Redesigning a minibinder for a Methanococcales protein

The target is a DNA-directed RNA polymerase M/15kDa subunit domain-containing protein from Methanococcales, possibly just one domain of it.

Target sequence: MDIIKIAANEMLKGSKMLGEHCKFCGFPLFQDRKGNKYCVRCRTLKKREEKNKRDKIEICREDKRDMAPPYSQNTYIKIIDKKIDYLFKRLEEECDVARIMEITEVIKALIKLKSKLE

Starting binder: SQEEIVELMILIFSEATKILKEIIAENPNDPHTKKAKRLFRSNLLSFLKEGDLSPDYQKIFKRLLELVD

The predicted pose of the binder on its target:
Amino acid sequence: MDIIKIAANEMLKGSKMLGEHCKFCGFPLFQDRKGNKYCVRCRTLKKREEKNKRDKIEICREDKRDMAPPYSQNTYIKIIDKKIDYLFKRLEEECDVARIMEITEVIKALIKLKSKLE
Amino acid sequence: SQEEIVELMILIFSEATKILKEIIAENPNDPHTKKAKRLFRSNLLSFLKEGDLSPDYQKIFKRLLELVD
């Protein structure tokens, strides 16, 4: 539903839907006014993946150093704290009630998990 | 599959038609709205002329074109 609406809005902004489809996800390709072909579905996933990658990079810099050995409990607590901090920052920016509820439930689960590890 | 892709295209065109009709109803003389209608109509026509659409899908695309006009 959301991806269909996003694609429809691309057309109304001046993009052209092509008769070709994305080889990765099968979604119809779009062409902007400059002639660049792109997939709206992959671009949307890439934006979410890049956001997660930024958070993973911050955590992965620490995780890269610890990739070979198992994590200590202190390391897990630090990871959980970083995720909680990220989710609270996102909660400050979020205006959609459904998204706020989803984020709040994840925060609750992480706090509960943290308390079990302490 | 090709049928899944064409059905996705129909869903996207149908949603765009709905949004376009709402925008036209709100601002019928807005130049950006008129341009969006022209571009969307041209895109629909290109699929009718150049696409290998089954007769059932052609009817759907023709109906969408009528709703935009």
């Amino acid at each position: 539903m959301d991806i269909i609406k996003i694609a429809a809005n691309e057309m109304l902004k001046g993009s052209k839907m092509l008769g070709e489809h994305c080889k990765f996800c099968g979604f119809p390709l779009f062409q902007d006014r400059k002639g660049n072909k792109y997939c709206v579905r992959c671009r949307t996933l890439k934006k979410r993946e890049e956001k997660n990658k930024r958070d993973k990079i911050e955590i992965c810099r620490e995780d890269k150093r610890d990739m070979a050995p198992p994590y200590s409990q202190n390391t897990y607590i630090k990871i959980i704290d970083k995720k909680i901090d990220y989710l609270f920052k996102r909660l400050e920016e979020e205006c959609d009630v459904a998204r706020i509820m989803e984020i709040t439930e994840v925060i609750k689960a992480l706090i509960k998990l943290k308390s079990k590890l302490e | 599959s090709q049928e899944e892709i064409v059905e996705l295209m129909i869903l996207i065109f149908s949603e765009a038609t709905k949004i376009l009709k709402e925008i036209i109803a709100e601002n019928p003389n807005d130049p950006h709205t008129k341009k969006a209608k022209r571009l969307f109509r041209s895109n629909l026509l290109s699929f009718l002329k150049e696409g290998d659409l089954s007769p059932d899908y052609q009817k759907i695309f023709k109906r969408l074109l009528e709703l935009v006009d």

All structures and binding outcomes here come from computer predictions of the complex, not from measurements.

The first trial gives the binder arginine in place of Gln2, phenylalanine in place of Ile5 and isoleucine in place of Phe47. Predicted binding is essentially unchanged. Ile5 meets only the target's His21, while the larger ring also covers Gly19, Glu20 and Pro28. But Ile47 gives up most of Phe47's hold on target residues Met17 to Gly19, and Arg2 only grazes Gly19. These effects may cancel, and the starting design remains the running best.

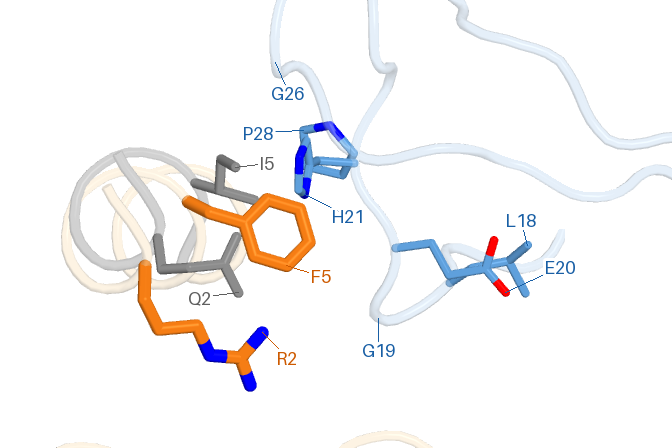
Phe5 and Arg2 near target Gly19, His21 and Pro28, with old side chains gray, new ones orange and target residues blue. Here and below, any dashes link polar atoms that lie close in one sampled model; a bond that most other predictions lack is treated as absent in the text.

Next come glutamate in place of Leu11, valine in place of Ile12 and arginine in place of Glu15. The result is a large predicted loss, with no reliable placement of the binder. All three original residues touch the target's Ile4, and Ile12 also nestles among Ala7, Met17, Phe27, Pro28 and Phe30. Adding charge and removing bulk plausibly spoils this hydrophobic patch.

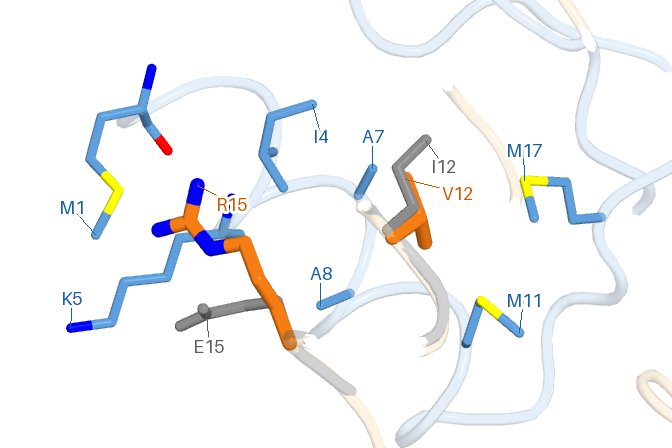
Val12 and Arg15 overlaid on the earlier pose, near target Ile4, Ala8 and Met17.

The third trial uses alanine in place of Leu11, proline in place of Ile12 and glutamine in place of Glu15. It comes out far behind in the prediction, again without a trustworthy pose. Alanine offers the target's Ile4 little surface, and proline, unable to donate a backbone hydrogen bond, probably distorts the binder's first helix.

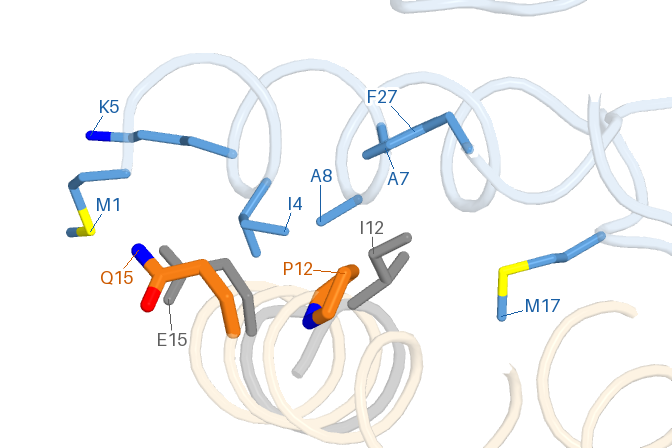
Pro12 and Gln15 overlaid on the earlier pose, near target Ile4, Ala7 and Phe27.

Phenylalanine in place of Ile5 returns, with methionine in place of Ser14 and glutamine in place of Asp69. This is a predicted gain and becomes the running best. Phe5 again spreads over the target's Gly19 to His21 and Pro28, this time with binder Phe47 intact. Met14 reaches target Glu105, where serine had no lasting contact, while position 69 stays off the interface. The added nonpolar surface likely helps.

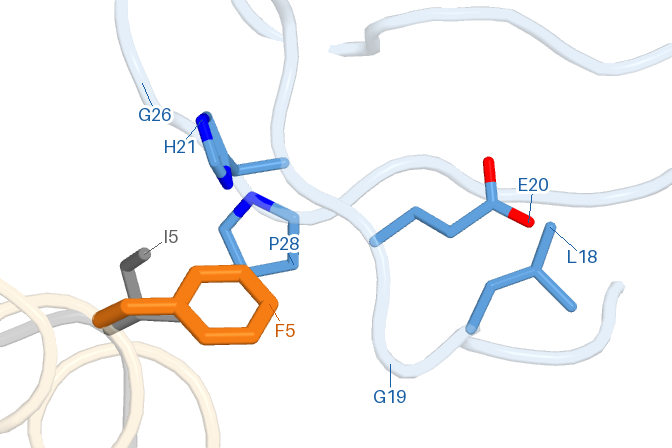
Phe5 and the overlaid Ile5 beside target Gly19, Glu20, His21 and Pro28.

The fifth trial tries arginine in place of Glu7 and lysine in place of Asp56. The pair is predicted to stabilize the complex, and both carry forward. Position 7 trades a salt bridge with the target's Lys112 for one with Asp85 and leans against Phe88. Lys56 pairs with target Glu92, which aspartate would tend to repel. The binder shifts, bringing its Ile10 and Leu11 against target Phe88, so matching charges may also seat the hydrophobic residues.

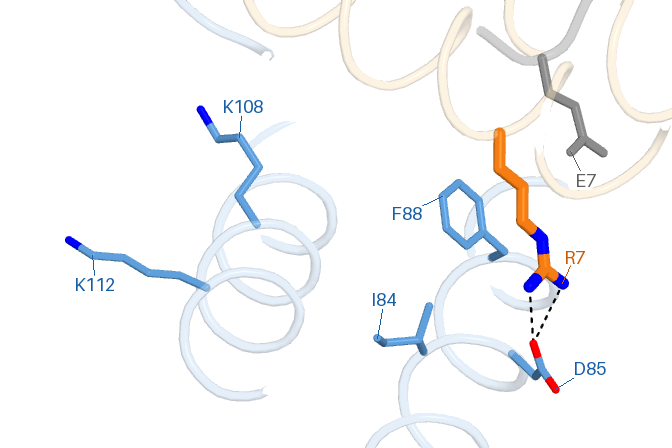
Arg7 in place of Glu7, with target Asp85, Phe88 and Lys112.

Histidine in place of Phe13, glutamine in place of Lys21 and isoleucine in place of Phe47 make a poorer predicted binder. His13 still meets the target's Met11 and Met17, but is more polar than the ring it replaces. Ile47 leaves the target, binder Asn43 loses its hydrogen bond to the Met17 backbone, and Gln21 only brushes target Met101. A looser grip around Met17 is a likely cause.

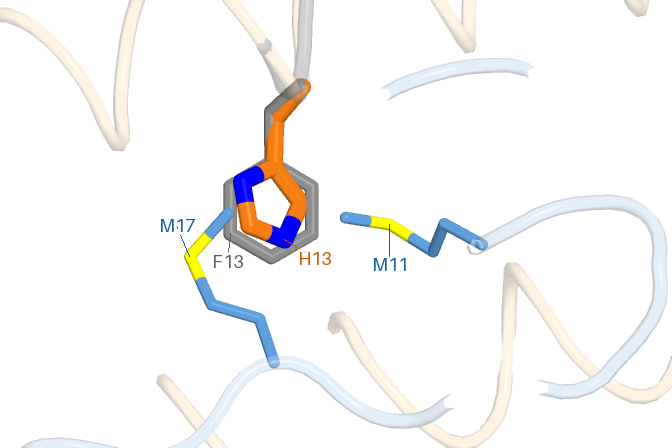
His13 in place of Phe13, beside target Met11 and Met17.

The seventh trial puts leucine in place of Phe5, isoleucine in place of Met9 and tryptophan in place of Ala16. It is computed to be strongly unfavorable. Leu5 misses the target's Gly19, while Ile9 keeps Met17 and Pro28. Ala16 fits against target Ala8 and Leu12, whereas tryptophan meets Met11 and Leu12. Its bulk may wedge the helices apart, as the binder's Phe40 also loses target Met11.

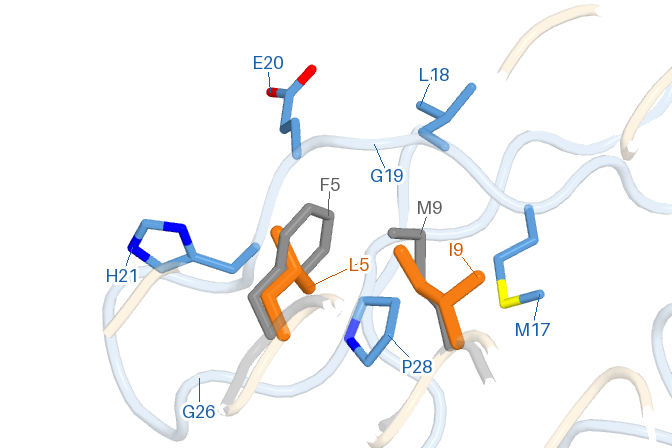
Leu5 and Ile9 near target Met17, Gly19, His21 and Pro28.

With arginine in place of both Leu45 and Lys59, the prediction stays about level. Position 45 makes no lasting contact either way, and position 59 skims the target's Glu92 with either positive side chain. The running best is kept.

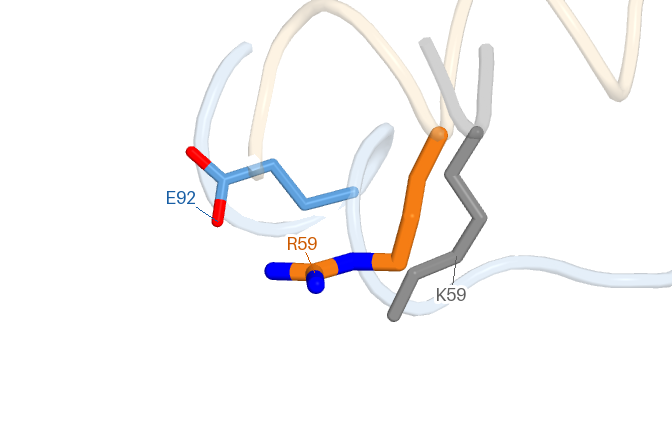
Arg59 in place of Lys59, near target Glu92.

Phenylalanine in place of Leu11 and proline in place of Ala36 bring a predicted loss. The ring keeps the target's Ile4 and Ile107 and reaches Lys108 and Ile111, but abandons Phe88, and binder Arg7 sits less closely against target Asp85. Pro36 grazes target Leu12 as alanine did, yet may strain the binder's second helix. Either substitution could be responsible.

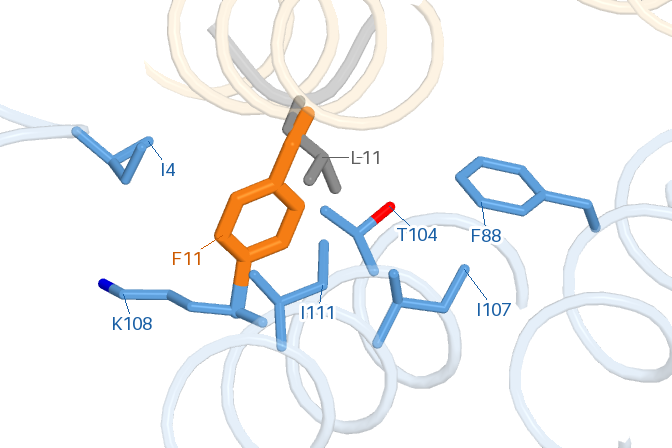
Phe11 in place of Leu11, among target Ile4, Phe88, Ile107 and Ile111.

The tenth trial combines aspartate in place of Glu4, tyrosine in place of Ile12 and glycine in place of Ala36. It is predicted to destabilize the complex severely, and no dependable pose emerges. Glu4 and Ala36 have little or no target contact, so suspicion falls on tyrosine, probably too large and polar for the pocket beside target Phe27 and Phe30. Glycine could also loosen its helix.

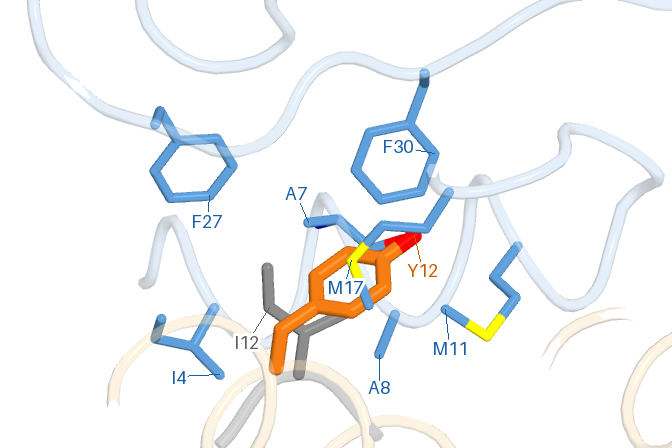
Tyr12 overlaid on the earlier pose, among target Ala7, Met17, Phe27 and Phe30.

Lysine in place of Ile19, methionine in place of Leu39 and phenylalanine in place of Arg63 roughly tie in the prediction, and are not kept. Lys19 adds the target's Ala8 and Asn9 to its Leu12 contact, and Met39 settles against Gly14. Phe63 gains target Val97 but forfeits arginine's hydrogen bond to the Glu94 backbone, and binder Lys56 loses its salt bridge. New packing seems to offset lost polar contacts.

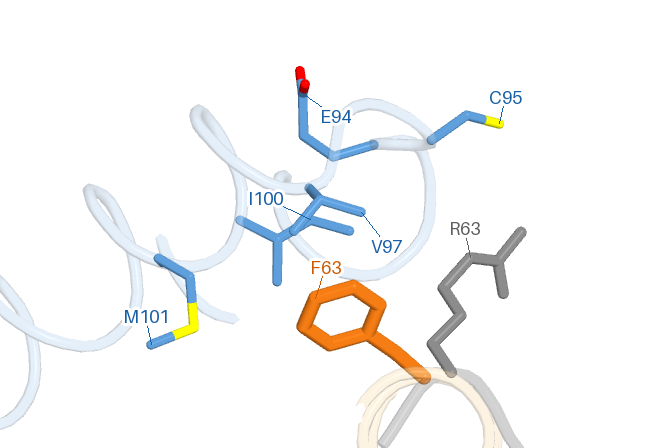
Phe63 in place of Arg63, near target Glu94, Val97 and Ile100.

The twelfth trial has aspartate in place of Phe5, methionine in place of Arg7 and leucine in place of Ile10. This is a much poorer predicted binder. Asp5 retains only the target's His21. Met7 lies against target Ile84, Phe88 and Ile111 but cannot pair with Asp85, while Leu10 preserves the Phe88 contact. Losing the ring and the salt bridge together probably explains the drop.

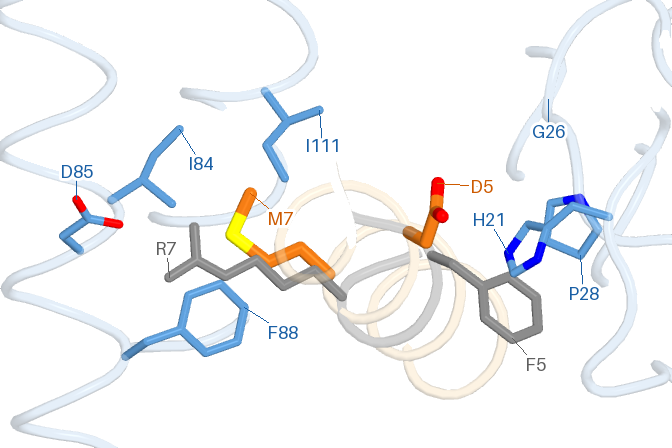
Asp5 and Met7 with target His21, Pro28, Asp85 and Phe88.

Aspartate in place of Asn27, leucine in place of Ile60 and alanine in place of Leu67 come out ahead in the prediction, giving a new running best. On the binder's third helix, position 60 moves from the target's Leu91 to Ile100, and Ala67 still touches Val97. Binder Tyr57 now meets target Glu92, and Arg63 switches its hydrogen bond to the backbone of target Cys95. Asp27 stays off the interface. The helix may sit more comfortably, though the contacts offer no clear explanation.

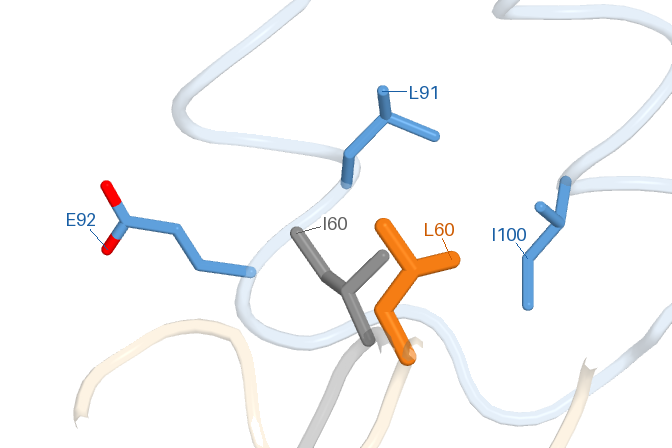
Leu60 in place of Ile60, with target Leu91, Glu92 and Ile100.

Glutamate in place of Leu11 with isoleucine in place of Ala36 is computed to be unfavorable. Ile36 keeps alanine's contact with the target's Leu12. Glu11 still touches target Ile4 but loses Phe88, and binder Arg7 lets go of both Asp85 and Phe88. A charge in this nonpolar spot may disturb its neighbors too.

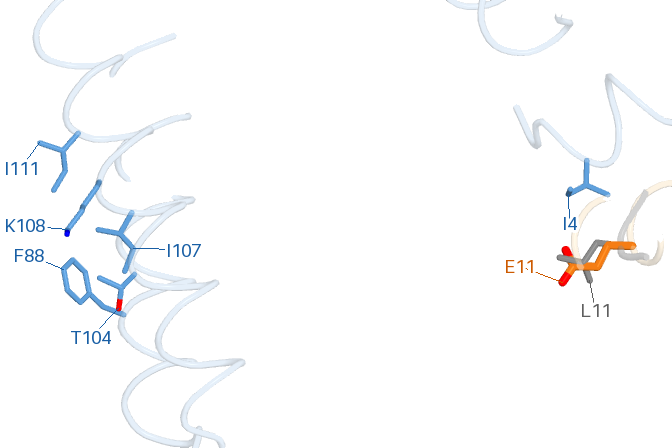
Glu11 in place of Leu11, near target Ile4 and Phe88.

The fifteenth trial repeats glutamate in place of Leu11 and isoleucine in place of Ala36, adding arginine in place of Lys49. It also falls behind the running best in the prediction. The same contacts with target Asp85 and Phe88 vanish, and position 49, which engages the target with neither side chain, offers no rescue.

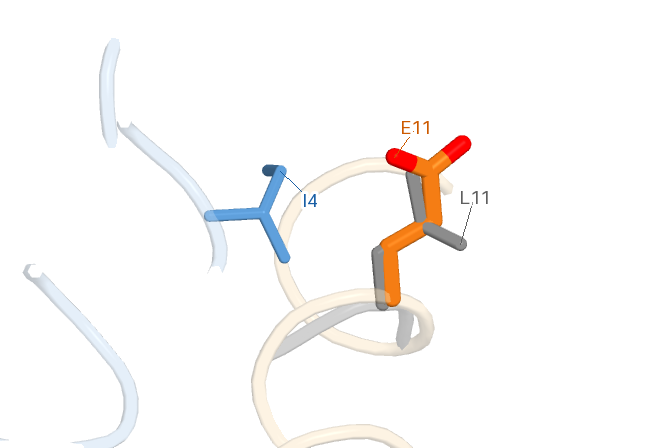
Glu11 and the overlaid Leu11 beside target Ile4.

Glutamine in place of Arg7, serine in place of Lys18 and arginine in place of Lys37 are predicted to destabilize the complex. Gln7 still touches the target's Phe88, but the salt bridge to Asp85 disappears, as does Lys18's to Glu105. Binder Met14 also slips off target Ile100 and Met101, while position 37 remains uninvolved. The missing positive charges probably matter.

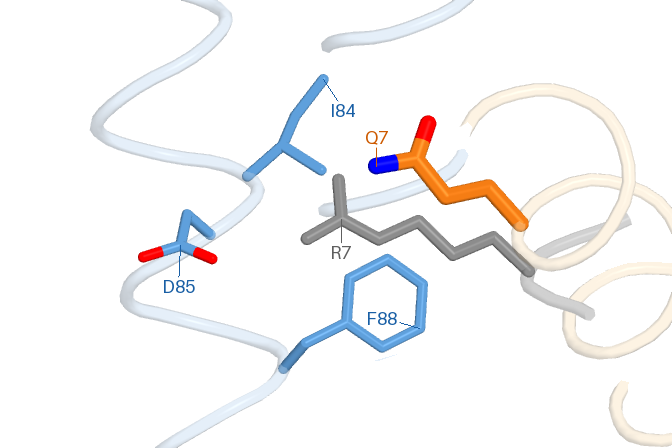
Gln7 in place of Arg7, near target Asp85 and Phe88.

The next trial places phenylalanine in place of Thr17, aspartate in place of Lys18 and arginine in place of Glu66. The outcome is a predicted loss. Phe17 makes new contacts with the target's Val97 and Met101, and Arg66 makes none. Lys18 pairs with target Glu105 while facing Lys108's like charge; aspartate reverses this, pairing with Lys108 and facing Glu105. Binder Phe47 and Arg63 lose target Met17 and Ile100, respectively, which may outweigh the new packing.

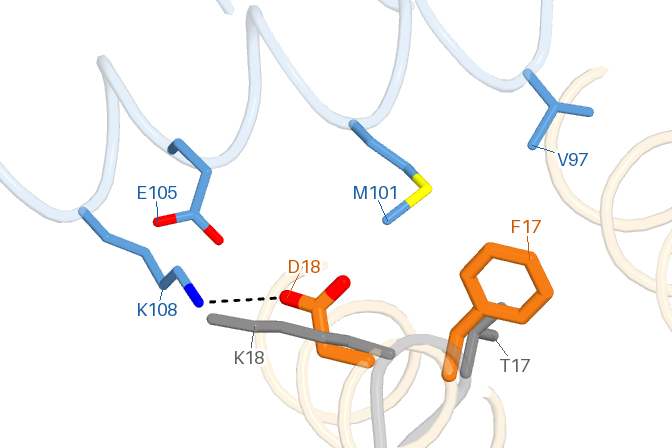
Phe17 and Asp18 with target Val97, Met101, Glu105 and Lys108.

Leucine in place of Ile10, glutamate in place of Leu11 and aspartate in place of Lys18 are computed to be strongly unfavorable. The binder shifts, its positions 7, 10 and 11 all leave the target's Phe88, and Glu11 hardly reaches Ile4. Asp18 finds no partner, and even binder Ile12 loses target Phe30. Disturbing packing and charge pairing together seems to unseat the first helix.

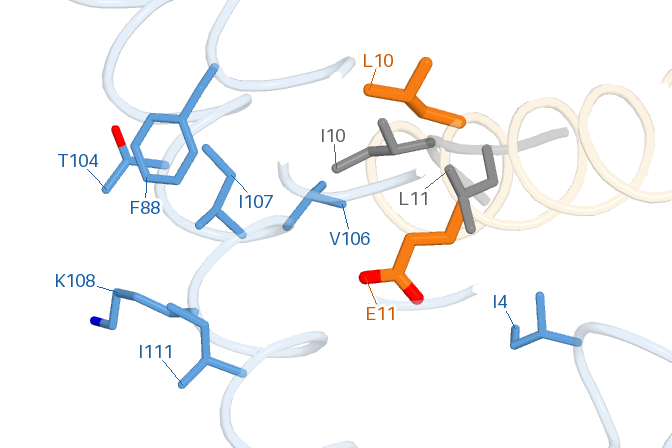
Leu10 and Glu11 near target Ile4, Phe88 and Ile107.

The overall best comes from the thirteenth trial. It carries Phe5, Arg7, Met14, Asp27, Lys56, Leu60, Ala67 and Gln69, has a confidently modelled interface, and is a far better predicted binder than the starting design.

Final binder: SQEEFVRLMILIFMEATKILKEIIAEDPNDPHTKKAKRLFRSNLLSFLKEGDLSPKYQKLFKRLLEAVQ

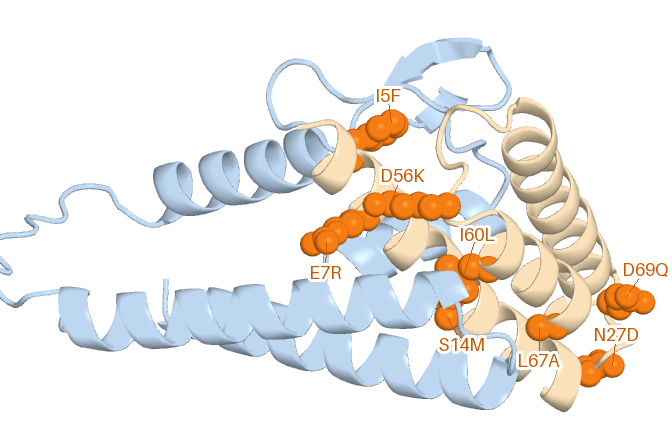
The final complex, target pale blue and binder pale orange, with substituted side chains as orange spheres.

The predictions favor a hydrophobic face on the binder's first helix, though substitutions always came in groups, so individual roles are inferred. Ile12 fills the pocket around target Phe27 and Phe30, and Leu11 spans target Ile4 and Phe88. Aromatic rings suit binder positions 5, 13 and 47, along the target's loop from Met17 to His21. Binder Met14 and Leu60 supply nonpolar contact with target Ile100.

Around that core, the predictions favor positive side chains at binder positions 7, 18 and 56, facing target Asp85, Glu105 and Glu92. They argue against replacing Ile12, putting a negative charge at positions 5, 11 or 18, crowding position 16 with a bulky ring, or introducing proline into the contacting helices.